Q: What surface of the target, a DUF403 domain-containing protein, does the binder cover?

A: A mostly helical one, where a hydrophobic patch is bordered by charged and polar side chains. Every structure and outcome here is computed, and none comes from measurement.

Q: The target sequence is: MRLYILKLKNKPLYSIARLTRAILLDLDRFLHPAKPGKKHAHYDFQHQAALARDHCTFDNPAYSRAVQQLENFSAHLERIRFDAHGRAAQGDEFIRYSFFLLHEALEIIYRNLVALRRRPPFPDIRVISGHARKNLQLARRQAAMDDADFIGNLKFDSIYVSLGKCFDCLEQYFDALSAIR

The starting design, a 69-residue minibinder, is: MSKKVKILIEKIESKNKEISKSIDTEYDLDNLEDFLEFTFVNNKPLSDEEREIVREFIKESIEELRKKL

Co-folded model of the target and the binder:
């Protein structure tokens, strides 16, 4: 319902909010893969991002930057999904905590985007991302120390690097939104 | 060349052989290069000169793998 009202009042921001929700649903699937009773409608992120660009092309350039960072974010999540295939990545504590931090930050941003009256404050993104980078650096050090499965550890390291890039996208997305709002 | 650097180079050669033998043709060599640098350069107490030698070896080794793929 909040999205419908936003669509009527600010179509570029509505498009950005839809993309943000799509990423939140992807993050939720990583965190809760066996969530019972929920069906997920097909969502073509690339198609929706193209529509968002049409709405943003001749407006404030911060809209286009925001869409670009959400696209980059989605691409890094697809890379993680590919690298995690056939691995126990969902049980990895560093990976799960990174998805939790990304999800919580984007959830607060999403609620701000769709708020009609009292907008929640933006999260302190750089505190969150700085903490997450320290944890991902520790994860990478542990992968580098384990000599028993180099190919497996390379795949986990690729996921840790991709998660770091997701936090980079989150920072740039937040900066673009701050220039809009 | 220092003994530390020689040992690291031998370890890198061993890892690249393992990958070359057991990897299909669609391997992401940029990720391998980054992981080798993290593991054997950034995560080791090396002088700047020693780091440069190991970095150059990693680059050469990845180029050889790229030619095979």
């Amino acid at each position: 319902m909040r999205l419908y009202i936003l669509k009527l009042k600010n179509k570029p921001l509505y498009s950005i909010a839809r993309l943000t929700r799509a990423i939140l649903l992807d993050l939720d699937r990583f965190l809760h893969p066996a969530k019972p009773g929920k069906k997920h409608a097909h969502y073509d992120f690339q198609h929706q991002a193209a529509l968002a660009r049409d709405h943003c092309t001749f407006d404030n350039p911060a809209y286009s930057r925001a869409v670009q960072q959400l696209e980059n974010f989605s691409a890094h999540l697809e890379r993680i999904r590919f690298d995690a295939h056939g691995r126990a990545a969902q049980g990895d504590e560093f990976i799960r905590y990174s998805f939790f931090l990304l999800h919580e930050a984007l959830e607060i941003i999403y609620r701000n985007l769709v708020a009609l009256r009292r907008r929640p404050p933006f999260p302190d993104i750089r505190v969150i991302s700085g903490h997450a980078r320290k944890n991902l650096q520790l994860a990478r050090r542990q992968a580098a120390m384990d000599d028993a499965d180099f190919i497996g550890n390379l795949k986990f390291d690729s996921i840790y690097v991709s998660l770091g890039k997701c936090f980079d996208c989150l920072e740039q997305y937040f900066d673009a939104l701050s220039a809009i709002r | 060349m220092s003994k530390k650097v020689k040992i690291l180079i031998e370890k890198i050669e061993s890892k690249n052989k393992e990958i070359s033998k057991s990897i299909d043709t669609e391997y992401d060599l940029d990720n391998l290069e980054d992981f080798l640098e993290f593991t054997f350069v950034n995560n080791k107490p090396l002088s700047d000169e020693e780091r440069e030698i190991v970095r150059e070896f990693i680059k050469e080794s990845i180029e050889e793998l790229r030619k095979k793929l």

How do they meet?

A: The binder's first helix lies against target Asp147, Phe150 and Ile151. Its second helix covers target Ala143, Ala144, Phe150 and Leu154, with salt bridges from binder Asp28 to target Arg79 and from binder Asp34 to target Arg140. Each mutant is built on and compared with the best design so far, the working design.

Q: Binder Phe35, in the second helix, nestles among target Ala143, Ala144, Phe150, Asn153, Leu154 and Asp157. What is the expected effect of Phe35Arg?

A: It is expected to diminish binding greatly. No reliable bound arrangement emerges, probably because a charged side chain is costly to bury in this largely nonpolar hollow.

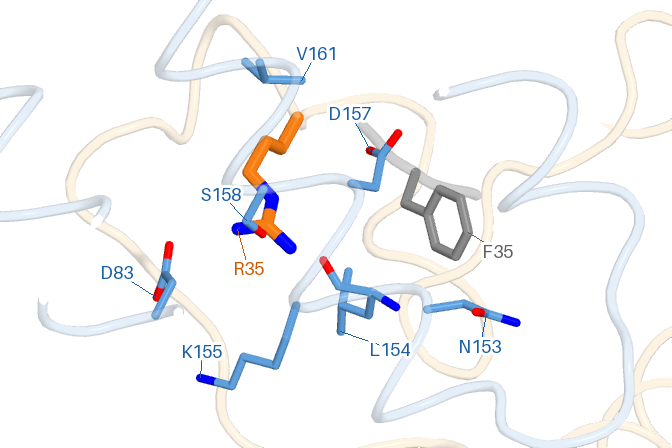
Phe35Arg is overlaid on the earlier pose near target Asn153, Leu154 and Asp157, with the old side chain gray, the new one orange and target residues blue. In every panel, a dashed line is a polar contact in that particular model; the text goes by what most predictions agree on, which may be fewer bonds.

Q: Binder Glu18, in the first helix, only grazes target Phe150 and Ile151. Is Glu18Asp beneficial, detrimental or neutral?

A: Strongly detrimental in the prediction, which cannot place the binder with confidence. Such light contacts do not explain this, though aspartate's poorer ability to form helices may contribute.

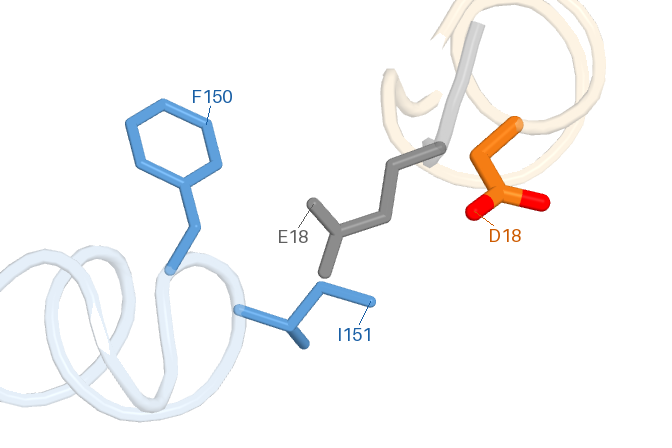
Glu18Asp is overlaid on the earlier pose beside target Phe150 and Ile151.

Q: In the same helix, Lys15 forms a salt bridge with target Asp147 and touches Phe150, while binder Ile19 rests against target Phe150 and Ile151. Do Lys15Asn and Ile19Leu together make the binder less effective?

A: Yes, it is predicted to be far less effective, and its placement becomes uncertain. Neutral asparagine cannot keep the salt bridge, a plausible cause, but the two effects are not separated.

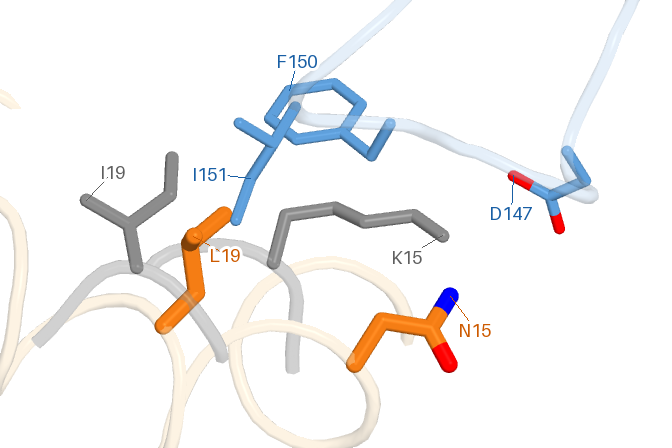
Lys15Asn and Ile19Leu are overlaid on the earlier pose near target Asp147, Phe150 and Ile151.

Q: Suppose Ile19Leu, beside target Phe150 and Ile151, comes with Leu36Phe, at a second-helix position that just brushes Phe150. Do we lose affinity?

A: Yes, predicted affinity falls. Leu19 keeps both neighbours and Phe36 leans on target Phe150, but binder Leu32 loses touch with that ring. Crowding is possible, although neither replacement can be blamed alone.

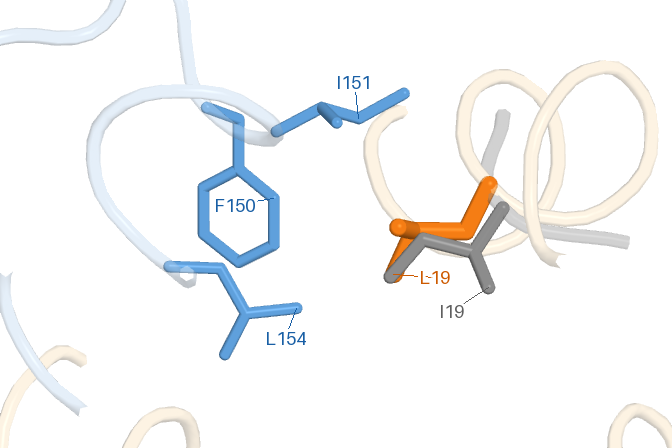
Ile19Leu is shown with target Phe150, Ile151 and Leu154.

Q: Binder Leu32, in the second helix, sits against target Phe150 and Leu154. Would Leu32Ala be an upgrade?

A: No, a large predicted downgrade, with no dependable model of the complex. Trimming the side chain may remove hydrophobic support that this particular sequence needs. The starting sequence remains the working design.

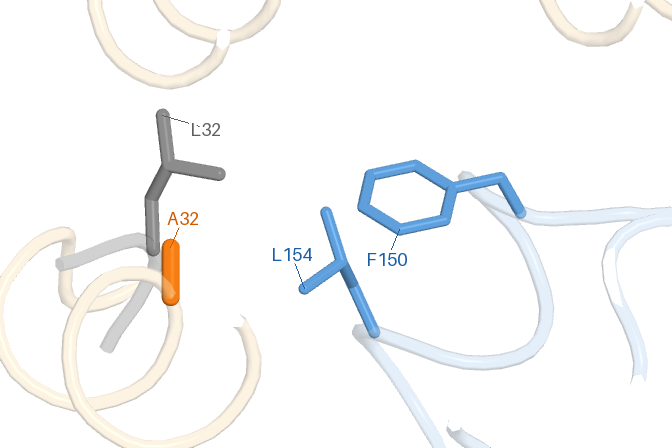
Leu32Ala is shown with target Phe150 and Leu154.

Q: Pro45 lies in a binder loop and has no lasting contact with the target. What should Pro45Asp do to binding?

A: It is expected to enhance binding, and it joins the working design. Asp45 also makes no stable contact, but binder Tyr27 now touches and hydrogen-bonds to target Asp83. The benefit seems indirect, perhaps because a freer loop lets the helices settle differently.

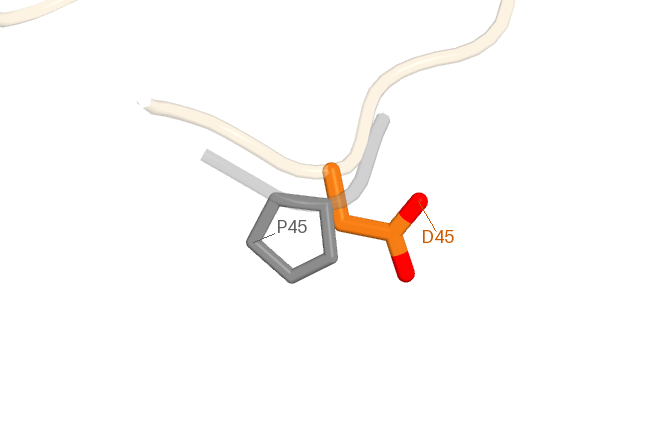
Pro45Asp is shown with no target residue close enough to draw.

Q: Binder Leu36 makes only glancing contact with target Phe150. Which label fits Leu36Phe alone: beneficial, detrimental or neutral?

A: Detrimental, as modelled. Phe36 meets target Phe150 and binder Asp28 gains a salt bridge to target Lys155, but binder Ile19 parts from target Leu154. The larger ring may disturb the neighbouring fit.

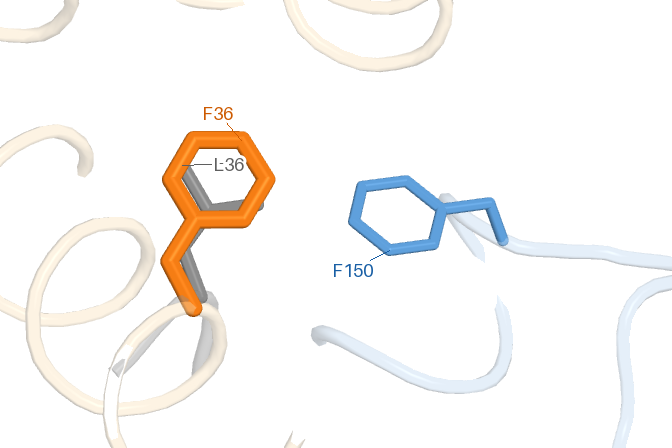
Leu36Phe is shown beside target Phe150.

Q: Binder Leu32 contacts target Phe150 and Leu154, while Glu56, in the binder's third helix, has no regular target partner. Does Leu32Ala with Glu56Lys render the binder less effective?

A: No, it is predicted to be more effective, and both replacements are carried forward. Ala32 retains only target Leu154, and Lys56 finds no steady partner. Binder Glu18 and Ser22 now reach target Ile151, while binder Ile19 leaves Ile151 and Leu154. Binder Tyr27 moves its hydrogen bond from target Asp83 to Arg79.

This suggests that the binder seats itself differently. Since Leu32Ala alone fares badly in the starting design, its effect apparently depends on Glu56Lys, Pro45Asp or both.

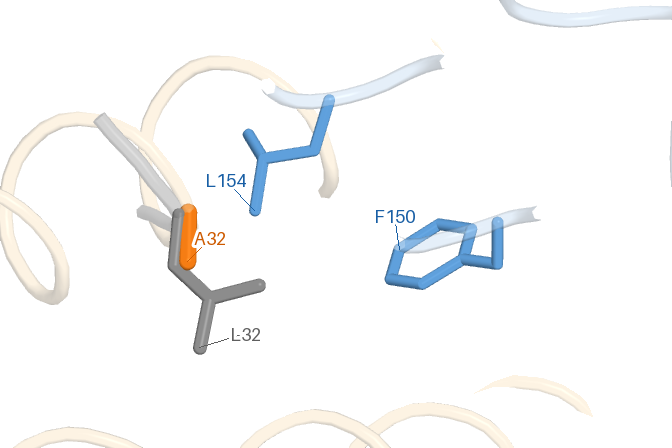
Leu32Ala appears next to target Phe150 and Leu154.

Q: Binder Phe35 still fills the hollow running from target Ala143 and Ala144 to Asp157. If we make Phe35Met, do we lose affinity?

A: Yes, computed affinity falls sharply. Methionine keeps the other neighbours but misses target Ala144, and new contacts from binder Tyr27 to target Phe82 and Asp83 do not compensate. A flexible chain probably fills this space less well than a flat ring.

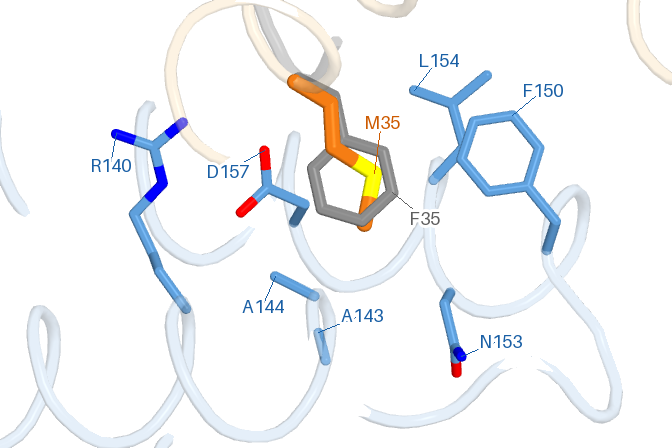
Phe35Met is shown among target Ala143, Ala144, Phe150 and Leu154.

Q: Binder Ile19 touches target Phe150, and Phe38, in the binder's second helix, lies across target Arg140, Arg141 and Ala144. Would Ile19Met with Phe38Trp be an upgrade?

A: No, a steep downgrade is predicted. Met19 keeps its contact, while Trp38 touches target Arg140 and hydrogen-bonds to its backbone but gives up Arg141 and Ala144. Binder Glu18 also loses target Ile151. Tryptophan may be too bulky to lie as phenylalanine does, though methionine could share the blame.

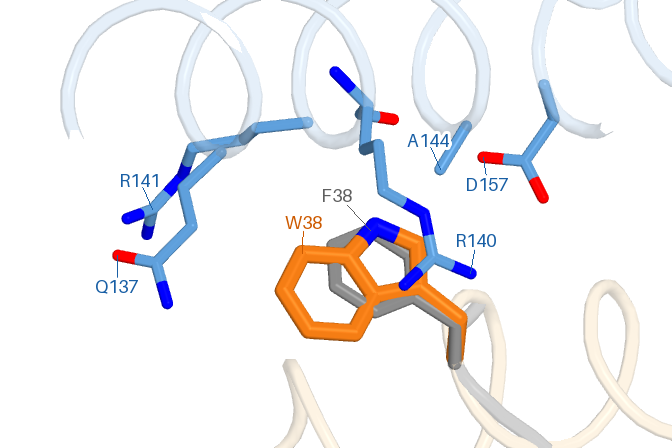
Phe38Trp is shown with target Arg140, Arg141 and Ala144.

Q: Phe35Tyr adds a hydroxyl to the binder ring seated by target Ala143, Phe150 and Leu154. What effect is expected?

A: Binding is expected to diminish greatly. Tyrosine hydrogen-bonds to the backbone of target Ala143 and keeps the ring's other contacts. That bond may not repay the cost of stripping water from the hydroxyl and fitting it into a snug space.

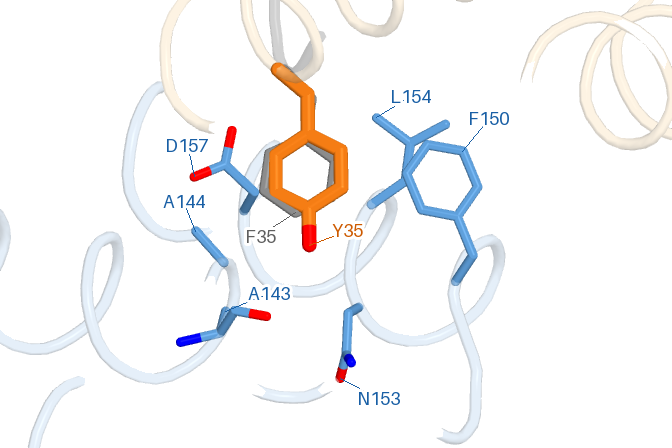
Phe35Tyr is shown among target Ala143, Phe150, Asn153 and Leu154.

Q: With binder Ile19 resting on target Phe150, is Ile19Leu by itself beneficial, detrimental or neutral?

A: Beneficial, by prediction, so it enters the working design. Leu19 still meets target Phe150. Binder Tyr27 settles against target Phe82 and Asp83, switching its hydrogen bond from Arg79 to Asp83, while binder Glu18 leaves target Ile151. The same Tyr27 gains accompany Phe35Met, so they guarantee nothing. Leucine's shape or greater helix preference may help in this background.

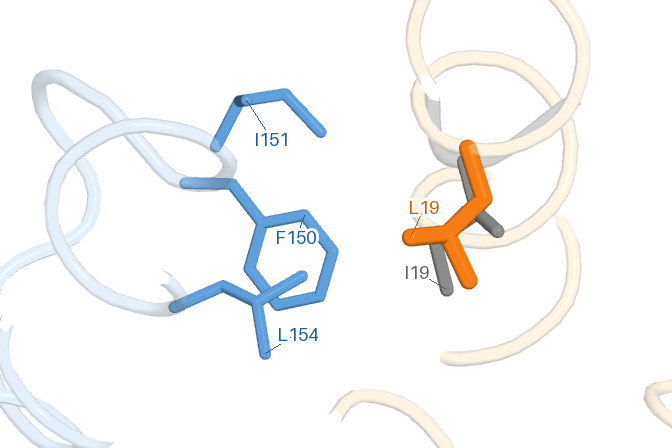
Ile19Leu appears beside target Phe150, Ile151 and Leu154.

Q: Binder Phe38 now covers target Gln137, Arg140, Arg141 and Ala144, while Phe40, in the same binder helix, has no persistent target contact. Do Phe38Arg and Phe40Tyr make the binder less effective?

A: Yes, much less effective in the model. Arg38 bonds to the backbone of target Arg140 and forms a salt bridge with Asp157, but abandons the ring's packing and sits near Arg140's positive charge. Tyr40 hydrogen-bonds to target Asp147, which loses its salt bridge with binder Lys15. Either replacement could be costly.

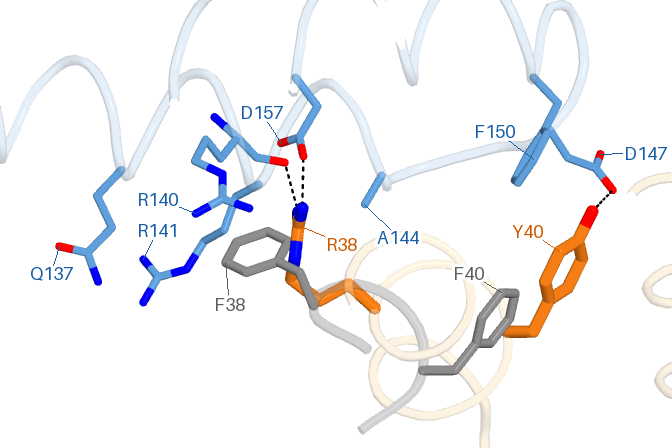
Phe38Arg and Phe40Tyr are shown with target Arg140, Asp147 and Asp157.

Q: Binder Asn31, in the second helix, touches target Ser158 and hydrogen-bonds to it. Does Asn31Leu cost affinity?

A: Yes, modelled affinity drops. Leucine stays against the serine but cannot form that bond, and binder Tyr27 loses its packing against target Asp83. The serine's hydroxyl probably prefers a polar partner.

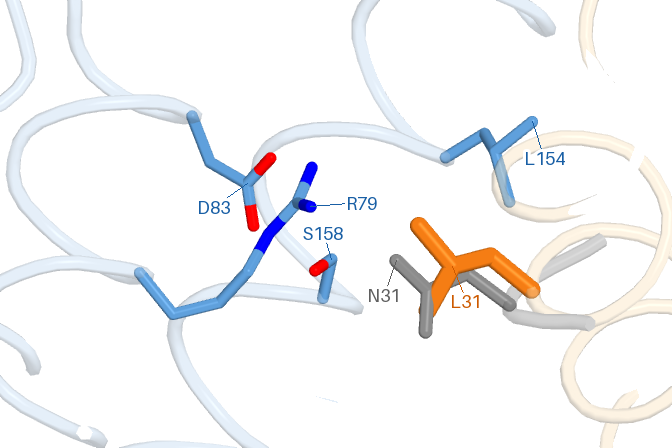
Asn31Leu is shown with target Asp83, Leu154 and Ser158.

Q: In the current working design, binder Leu36 rests directly on target Phe150. Would Leu36Phe be an upgrade here?

A: No, a major predicted downgrade. Phe36 keeps that contact, but binder Glu18 loses target Phe150, and binder Tyr27 loses target Phe82 and its hydrogen bond to Asp83. Although binder Asp28 gains a salt bridge to target Arg79, the added bulk seems to unsettle the wider interface.

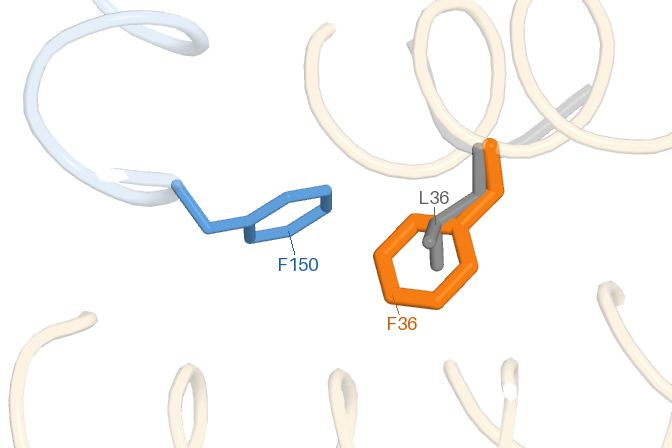
Leu36Phe appears next to target Phe150.

Q: Binder Glu26, in the second helix, has no consistent target contact, whereas Phe38 spans target Gln137, Arg140, Arg141 and Ala144. What is expected of Glu26Asp with Phe38Arg?

A: Much weaker binding is expected. Asp26 remains without a partner. Arg38 again engages target Asp157 and the Arg140 backbone, close to a like charge, and binder Lys15 trades its salt bridge with target Asp147 for a backbone hydrogen bond. The recurring arginine is the likelier culprit, though it is not isolated.

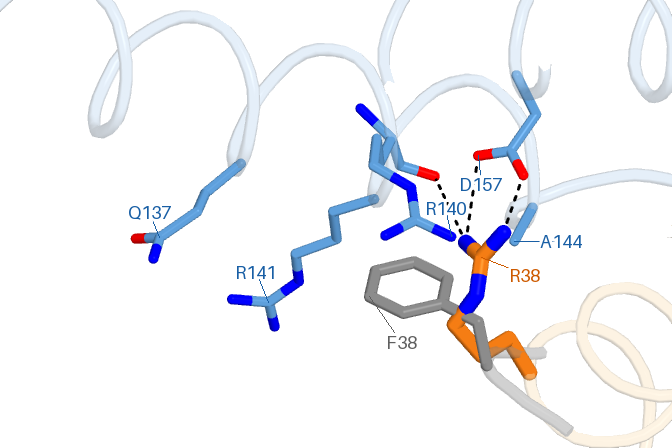
Phe38Arg is shown with target Arg140, Arg141 and Asp157.

Q: Take Leu36Phe and Phe38Arg together, where the leucine meets target Phe150 and the ring covers the patch around target Arg140. Beneficial, detrimental or neutral?

A: Heavily detrimental, as computed. Phe36 stays on target Phe150, but binder Glu18 and Leu19 shift from it to target Ile151. Arg38 repeats its polar contacts beside target Arg140, and binder Lys15 again loses its salt bridge. Crowding and charge repulsion may both contribute.

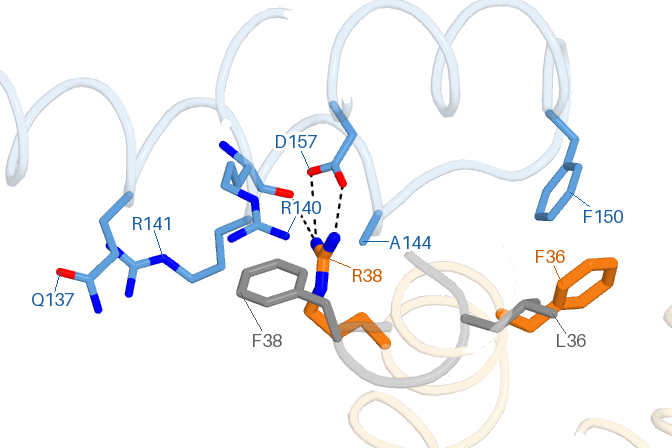
Leu36Phe and Phe38Arg are shown with target Arg140, Phe150 and Asp157.

Q: Which design comes out best overall?

A: The one carrying Ile19Leu, Leu32Ala, Pro45Asp and Glu56Lys. It is predicted to be far better than the start, with a confidently modelled interface.

Its sequence is: MSKKVKILIEKIESKNKELSKSIDTEYDLDNAEDFLEFTFVNNKDLSDEEREIVRKFIKESIEELRKKL

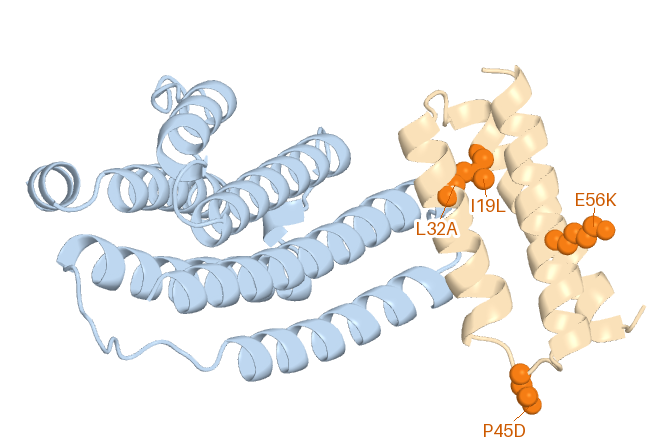
The whole final complex is shown with the target pale blue, the binder pale orange and side chains that differ from the start as orange spheres.

Q: What does this target want from a binder?

A: The predictions favor phenylalanine at binder position 35, in the hollow by target Ala143, Ala144, Phe150 and Leu154, over arginine, methionine or tyrosine. They also favor keeping Phe38 across target Arg140 and Arg141, although its alternatives appear only alongside other replacements. Against target Phe150, they prefer leucine at binder positions 19 and 36.

At the rim, the favored design uses polar side chains: Asn31 bonds to target Ser158 and Tyr27 to target Asp83, while Lys15, Asp28 and Asp34 pair with target Asp147, Lys155 and Arg140, respectively. Of these binder positions, only 31 is changed alone. Glutamate is preferred to aspartate at 18 and aspartate to proline at loop position 45, while alanine at 32 is favored only in company with Asp45 and Lys56.

The predictions argue against an aromatic ring at 36, a nonpolar side chain at 31, and giving up the fit of either central phenylalanine for a new hydrogen bond or salt bridge.